# Minibinder variants against a DUF1292 domain-containing protein

The target is a DUF1292 domain-containing protein from Mollicutes bacterium.

Target sequence: MERITKGELITLEDDARYVVVEVVEKDNKRYLYLVDETQKEVVIAEEIIENDEIIIETLDDINKIMEISKLVCERLRD

Starting binder sequence: MVFPFKPKRLKRIKSKEELSEEALKKIKDILEGNMFELAMKLFEQIGKKNPELAPEIEVYKEKIKFYESKGNKERARELFEEFLSQ

Backbone model:
């Protein structure tokens, strides 16, 4: 199964489209830093594999959002 | 729930679309460390969901804007990372 990669344009089942700005891993989980195609909103989400399907679960916890955003910042520097 | 962002589980559907060279060029600026626009958007989203953080967010936004206007992108980035580490 192909995992989502940086630079990819993805479409979710609600027809929303996002550009994958960065992918980071923490505690054996994969997180995606997404920008919607109009570049107005930032979405941080976990990539979850269930029944051979990729599920995007958005983060709602401020502490986790800030933690993942810091990893993305470090990644974009290098 | 007050904001348009939904804590949702959404299945990725298959797409044949790939980033055009034009879209890649736009994203390249972000990938090369131009975090300013993303930081401003993230601050707005966090402040809406967490009104108690709004005063602190405004202090960081103003400091980051100041250093960005001076061309000191390294210091602006450090301030953003400092906020995120709290």
């Amino acid at each position: 199964m192909e995992r989502i990669t940086k630079g990819e344009l993805i479409t979710l089942e609600d027809d929303a489209r996002y550009v994958v700005v960065e992918v980071v891993e923490k505690d054996n989980k994969r997180y995606l830093y997404l920008v919607d195609e109009t570049q107005k909103e930032v979405v941080i989400a976990e990539e979850i594999i269930e029944n051979d399907e990729i599920i995007i679960e958005t983060l709602d916890d401020i502490n986790k959002i800030m933690e993942i955003s810091k990893l993305v910042c470090e990644r974009l520097r290098d | 729930m007050v904001f348009p962002f939904k804590p949702k589980r959404l299945k990725r559907i298959k797409s044949k679309e790939e980033l055009s060279e034009e879209a890649l060029k736009k994203i390249k600026d972000i990938l090369e460390g131009n975090m300013f626009e993303l930081a401003m958007k993230l601050f707005e989203q966090i402040g809406k969901k967490n009104p108690e953080l709004a005063p602190e967010i405004e202090v960081y936004k103003e400091k980051i804007k100041f250093y960005e206007s001076k061309g000191n992108k390294e210091r602006a980035r450090e301030l953003f990372e400092e906020f995120l580490s709290q």

All structures and effects on binding described here are computational predictions, not laboratory measurements.

## 1. Binder positions 11 and 50

Lys11 to Leu with Asn50 to Tyr is predicted to be neutral for binding. Lys11 forms a salt bridge with target Glu53 and backbone hydrogen bonds with target Glu13. Leu11 instead pairs with the backbone of target Ile56, as binder Leu10 did, suggesting that the strand slips. Tyr50, like Asn50, touches target Ile62. Neither mutation is kept.

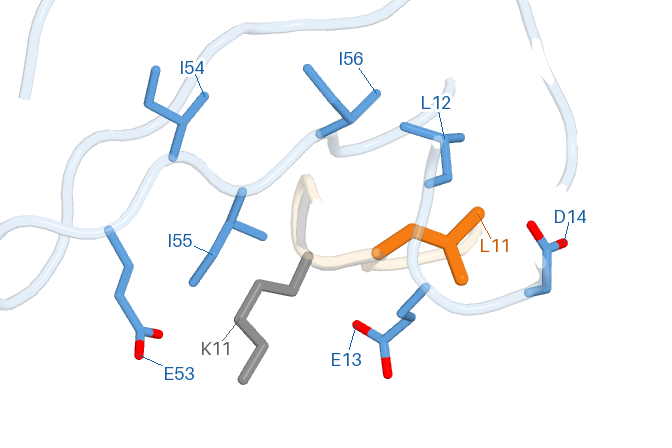
Lys11 to Leu near target Glu13, Glu53 and Ile56, with the old side chain gray, the new one orange and target residues blue. Throughout, dashed lines are the polar contacts of just the one model drawn; only those that persist from model to model count as bonds in the text.

## 2. Binder positions 49 and 81

Taken together, Lys49 to Pro and Glu81 to Lys appear binding-neutral in the model. Proline gives up a salt bridge to target Asp60, which therefore seems dispensable. Position 81 touches target Cys73 with either charge. The parent sequence stands.

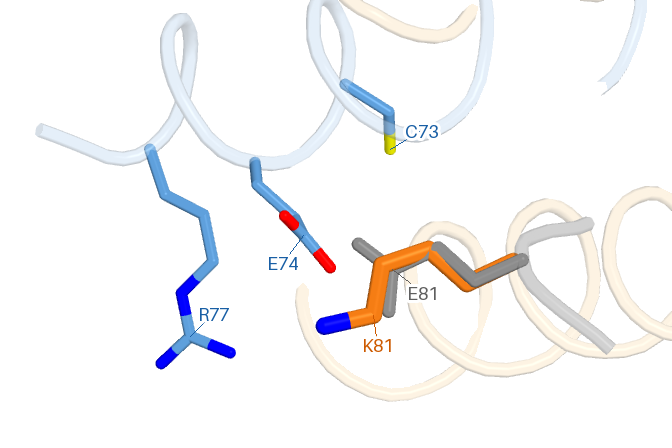
Glu81 to Lys beside target Cys73, Glu74 and Arg77.

## 3. Binder positions 35 and 53

If Met35 to Ile and Leu53 to Val are introduced, binding is expected to stay about the same. The shorter Ile35 retains target Leu76 but loses target Cys73, while either residue at 53 only grazes target Ile62. Both mutations are dropped.

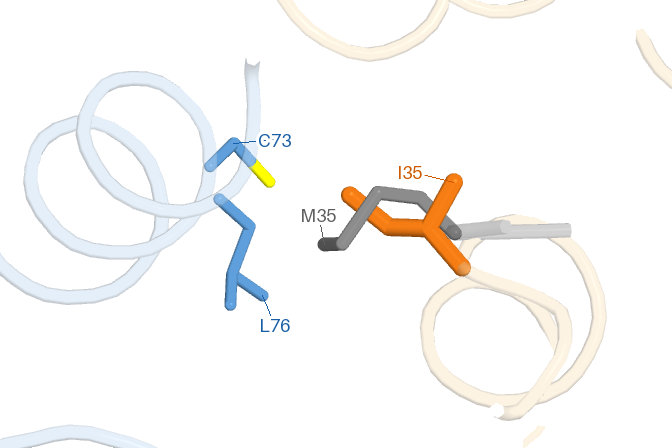
Met35 to Ile beside target Cys73 and Leu76.

## 4. Binder positions 14 and 49

Against the target, Lys14 to Leu with Lys49 to Val makes for a better predicted binder. Lys14 has no stable contact, whereas Leu14 rests against target Leu9 and hydrogen-bonds to its backbone. Val49 trades the salt bridge to target Asp60 for nonpolar contact with target Ile62 and Ile65. Either mutation could help by covering hydrophobic surface. This variant becomes the parent sequence.

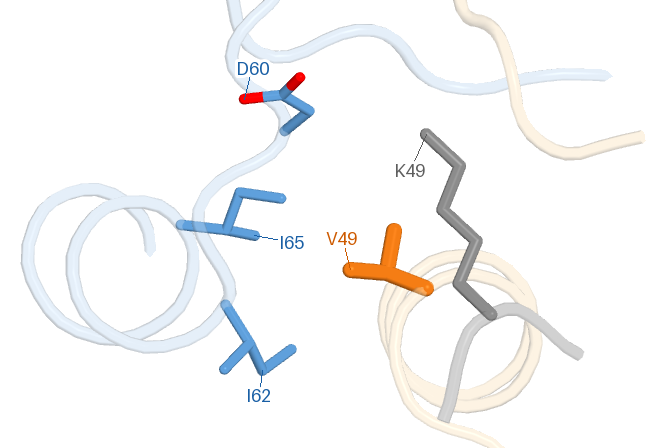
Lys49 to Val near target Asp60, Ile62 and Ile65.

## 5. Binder position 3

Compared with the parent sequence, Phe3 to Leu produces equivalent predicted binding. Neither side chain in this terminal loop engages the target consistently, which probably explains the indifference. Phe3 stays.

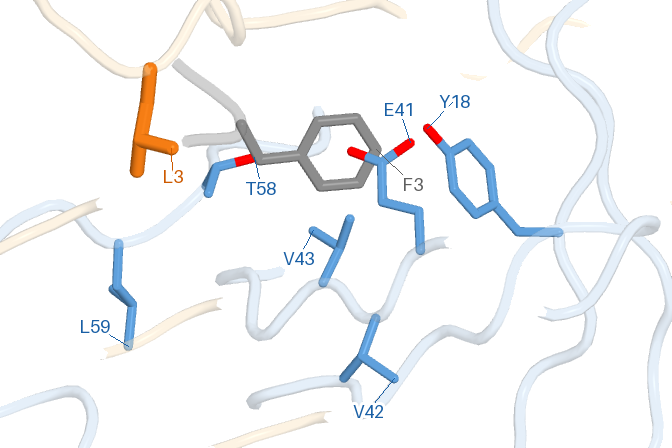
Phe3 to Leu, with target Tyr18, Glu41, Val42 and Thr58.

## 6. Binder positions 8 and 12

Lys8 to Leu with Arg12 to Ala is predicted to be unfavorable for binding. In the parent sequence, Lys8 forms a salt bridge with target Asp14 and pairs with the backbone of target Ile56. Leu8 cannot form that bridge and lies at target Thr58, while the backbone partner of position 12 changes from target Thr11 to Ile54. The lost charges or the displaced strand may be responsible, and the variant is discarded.

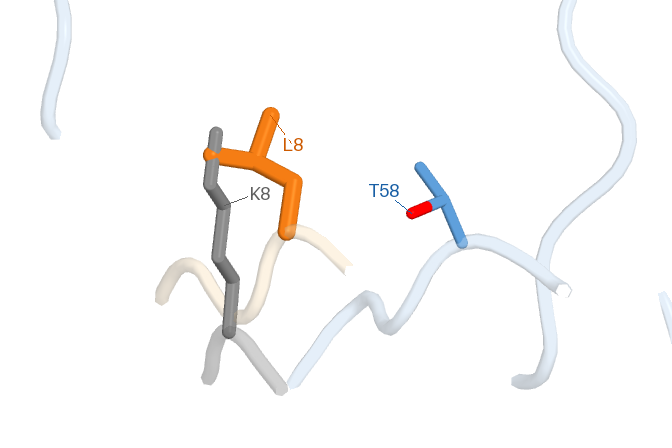
Lys8 to Leu near target Thr58, with the old binder overlaid on the new pose.

## 7. Binder position 39

Taken on its own, Ala39 to Leu appears to favor binding in the model. Alanine makes no lasting contact, but leucine reaches from the second helix to target Cys73 and Leu76. The larger side chain probably fills nonpolar space against the target helix, even though binder Met35 loses contact with that cysteine. Leu39 is carried forward.

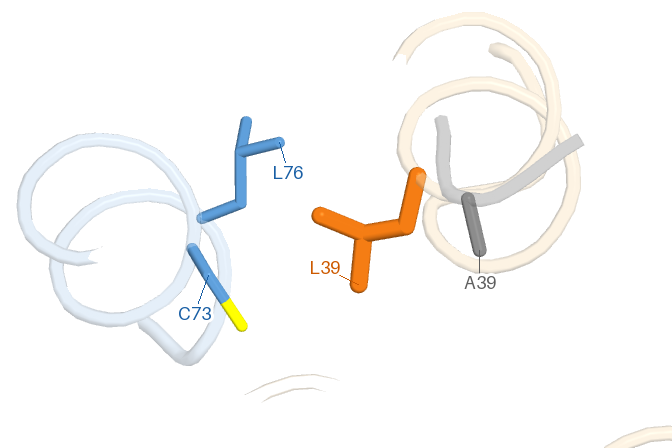
Ala39 to Leu facing target Cys73 and Leu76.

## 8. Binder positions 26 and 84

If Lys26 to Leu and Leu84 to Phe are introduced, binding is expected to improve. Lys26 only brushes target Glu37, whereas Leu26 sits against target Val19, Glu37 and Gln39. In the last helix, the broader Phe84 keeps target Ser69 and Lys70 and adds Cys73. Fuller packing at either site may contribute, although the pose also shifts. Both mutations join the parent sequence.

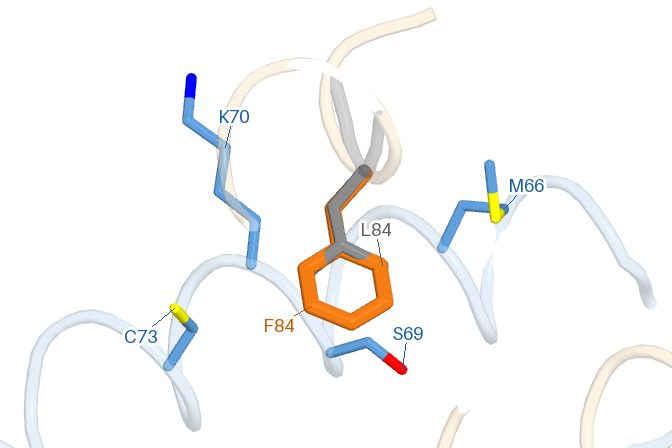
Leu84 to Phe near target Ser69, Lys70 and Cys73.

## 9. Binder positions 8 and 45

Against the target, Lys8 to Arg with Gln45 to Ile makes for a stronger predicted binder. Arg8 preserves the salt bridge to target Asp14, and its guanidinium-bearing side chain adds contact with target Tyr18, to which the residue now hydrogen-bonds. Gln45 touches only target Val42, while Ile45 also meets target Val43, Ile44 and Ile65, a patch suited to an aliphatic residue. Their separate contributions are unknown, and both are retained.

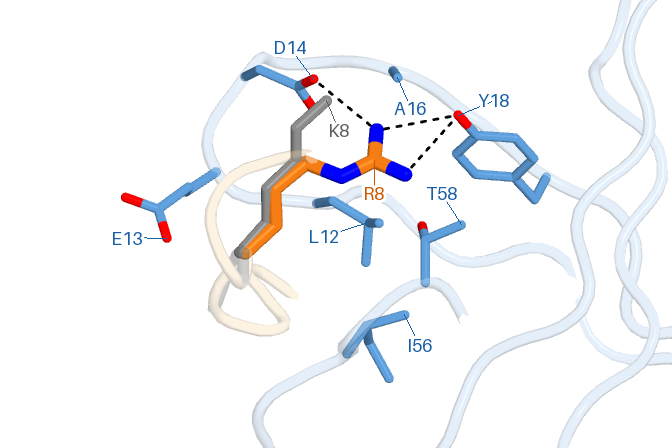
Lys8 to Arg near target Asp14, Tyr18 and Ile56.

## 10. Binder positions 38 and 49

Compared with the parent sequence, Leu38 to Val with Val49 to Met produces much looser predicted binding. Val38 keeps target Val21 and adds contact with Tyr33, but no longer reaches Leu76. Met49 keeps target Ile65 but exchanges Ile62 for the charged Asp60. Each mutation loses a hydrophobic partner, a plausible cause of the decline, and neither is adopted.

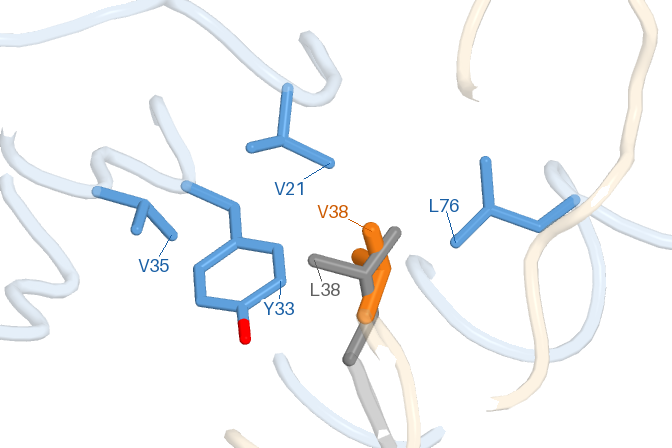
Leu38 to Val among target Val21, Tyr33, Val35 and Leu76.

## 11. Binder positions 30 and 50

Ile30 to Met with Asn50 to Val is predicted to be strongly unfavorable for binding. Position 30 still meets target Val19, Val35 and Gln39, and position 50 still meets target Ile62, so their own contacts do not explain the result. Binder Val49 and Leu53 both lose that isoleucine, perhaps because the loop between them is disturbed. The parent sequence is unchanged.

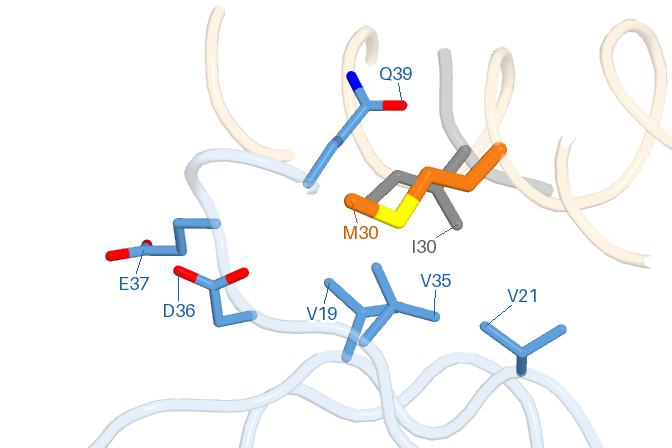
Ile30 to Met near target Val19, Val35 and Gln39.

## 12. Binder positions 14 and 84

Taken together, Leu14 to Ala and Phe84 to Leu appear to disfavor binding in the model. Ala14 keeps the backbone hydrogen bond to target Leu9 but loses the packing against it, and Leu84 falls short of target Cys73. This agrees with variants 4 and 8 without showing which side chain matters more. Leu14 and Phe84 remain.

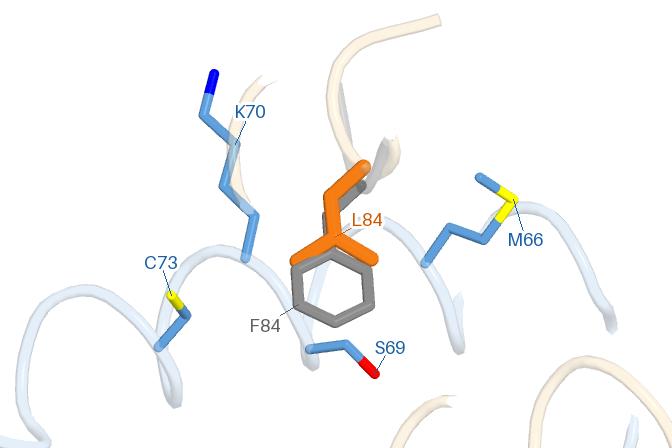
Phe84 to Leu near target Ser69, Lys70 and Cys73.

## 13. Binder positions 77 and 85

If Arg77 to Tyr and Ser85 to Ala are introduced, binding is expected to change little. Tyrosine removes a positive charge beside the target's own Arg77, but forfeits hydrogen bonds to the backbone of target Cys73 and Leu76. Ala85 still touches target Lys70 without hydrogen-bonding to it. The effects may cancel or simply be small, and the variant is set aside.

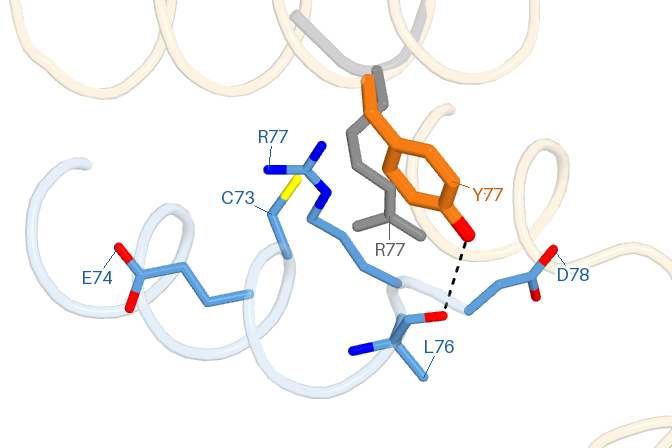
Binder Arg77 to Tyr near target Cys73, Leu76 and Arg77.

## 14. Binder positions 5 and 80

Against the target, Phe5 to Asn with Phe80 to Gln makes for a far worse predicted binder. Phe5 lies against target Thr58, which Asn5 hardly reaches. Gln80 contacts target Cys73 more than Phe80 does, so direct contacts explain little. Phe80 may instead support the binder's fold, as the loss of contacts at binder Ile30, Leu53 and Arg77 hints. Both phenylalanines stay.

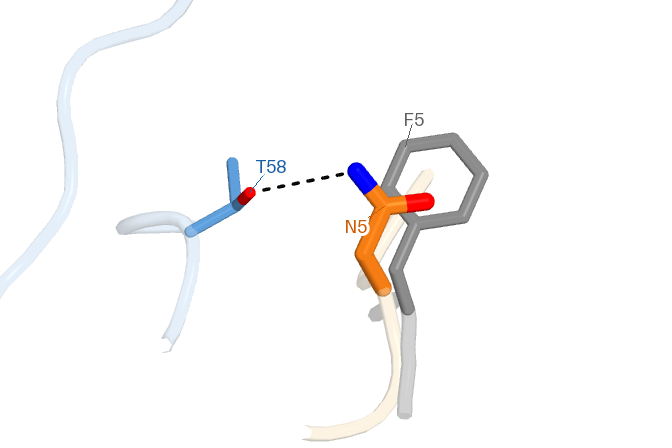
Phe5 to Asn beside target Thr58.

## 15. Binder positions 39 and 50

Compared with the parent sequence, Leu39 to Val with Asn50 to Leu produces much weaker predicted binding. Val39 touches target Cys73 but loses Leu76, undoing part of the packing gained in variant 7. Leu50 retains target Ile62, while binder Ile46 and Leu53 lose it. As in variant 11, an aliphatic residue may unsettle this loop, although tyrosine is tolerated in variant 1. Neither mutation is kept.

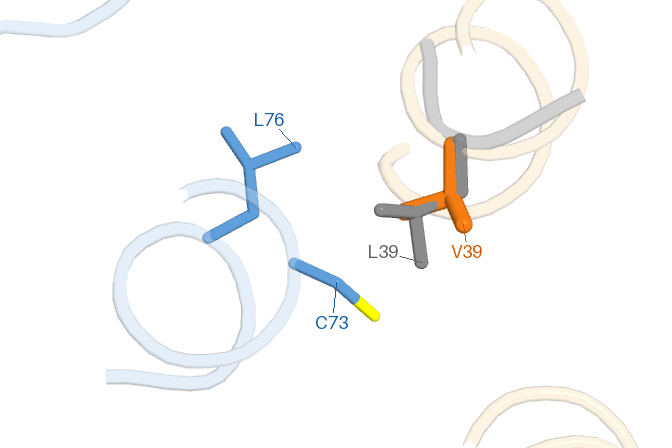
Leu39 to Val facing target Cys73 and Leu76.

## 16. Binder position 16

Lys16 to Arg is predicted to be neutral for binding. The charge is conserved, and neither residue at this loop position holds a contact with the target. Lys16 is retained.

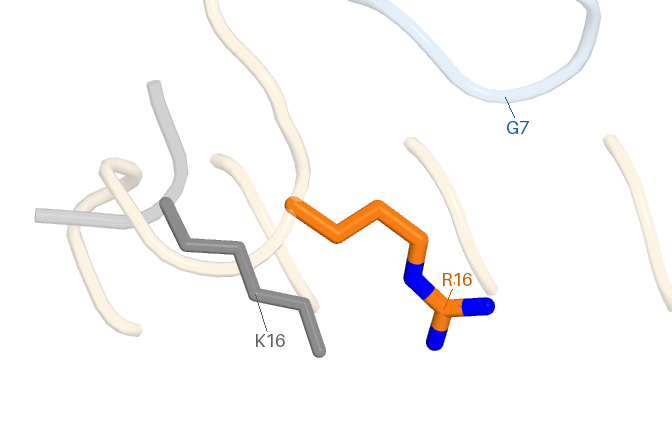
Lys16 to Arg near target Gly7, with the old binder overlaid on the new pose.

## Final design and target preferences

The best design is variant 9, which combines Arg8, Leu14, Leu26, Leu39, Ile45, Val49 and Phe84. It is predicted to bind far better than the starting design, and its interface is modelled with confidence.

Final binder sequence: MVFPFKPRRLKRILSKEELSEEALKLIKDILEGNMFELLMKLFEIIGKVNPELAPEIEVYKEKIKFYESKGNKERARELFEEFFSQ

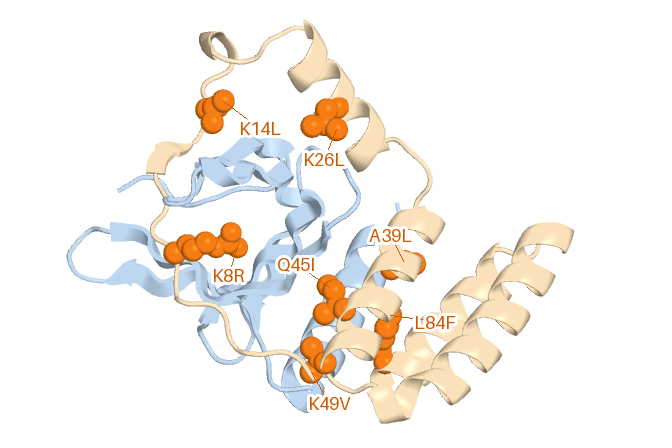
The final complex, with the target pale blue, the binder pale orange and side chains that differ from the start as orange spheres.

The predictions favor broad hydrophobic coverage from the binder's helices. Leu39, the only individually demonstrated gain, covers target Cys73 and Leu76, flanked by binder Leu38 and the aromatic Phe84. Branched aliphatic residues suit positions 45 and 49, which together cover target Val42 to Ile44, Ile62 and Ile65. Binder Leu26 and Ile30 meet target Val19.

Along the binder's extended segment, the predictions favor backbone pairing with target Leu9, Thr11, Glu13, Ile54 and Ile56. They also favor a basic residue at position 8 for target Asp14, and leucine at 14 for target Leu9.

Shortening binder Leu14, Leu38, Leu39 or Phe84, removing the charges at 8 and 12, and making Phe5 or Phe80 polar all accompany weaker predicted binding. So do methionine at 30 or 49 and valine or leucine at 50. These cautions come from paired mutations, so none assigns the loss to a single residue.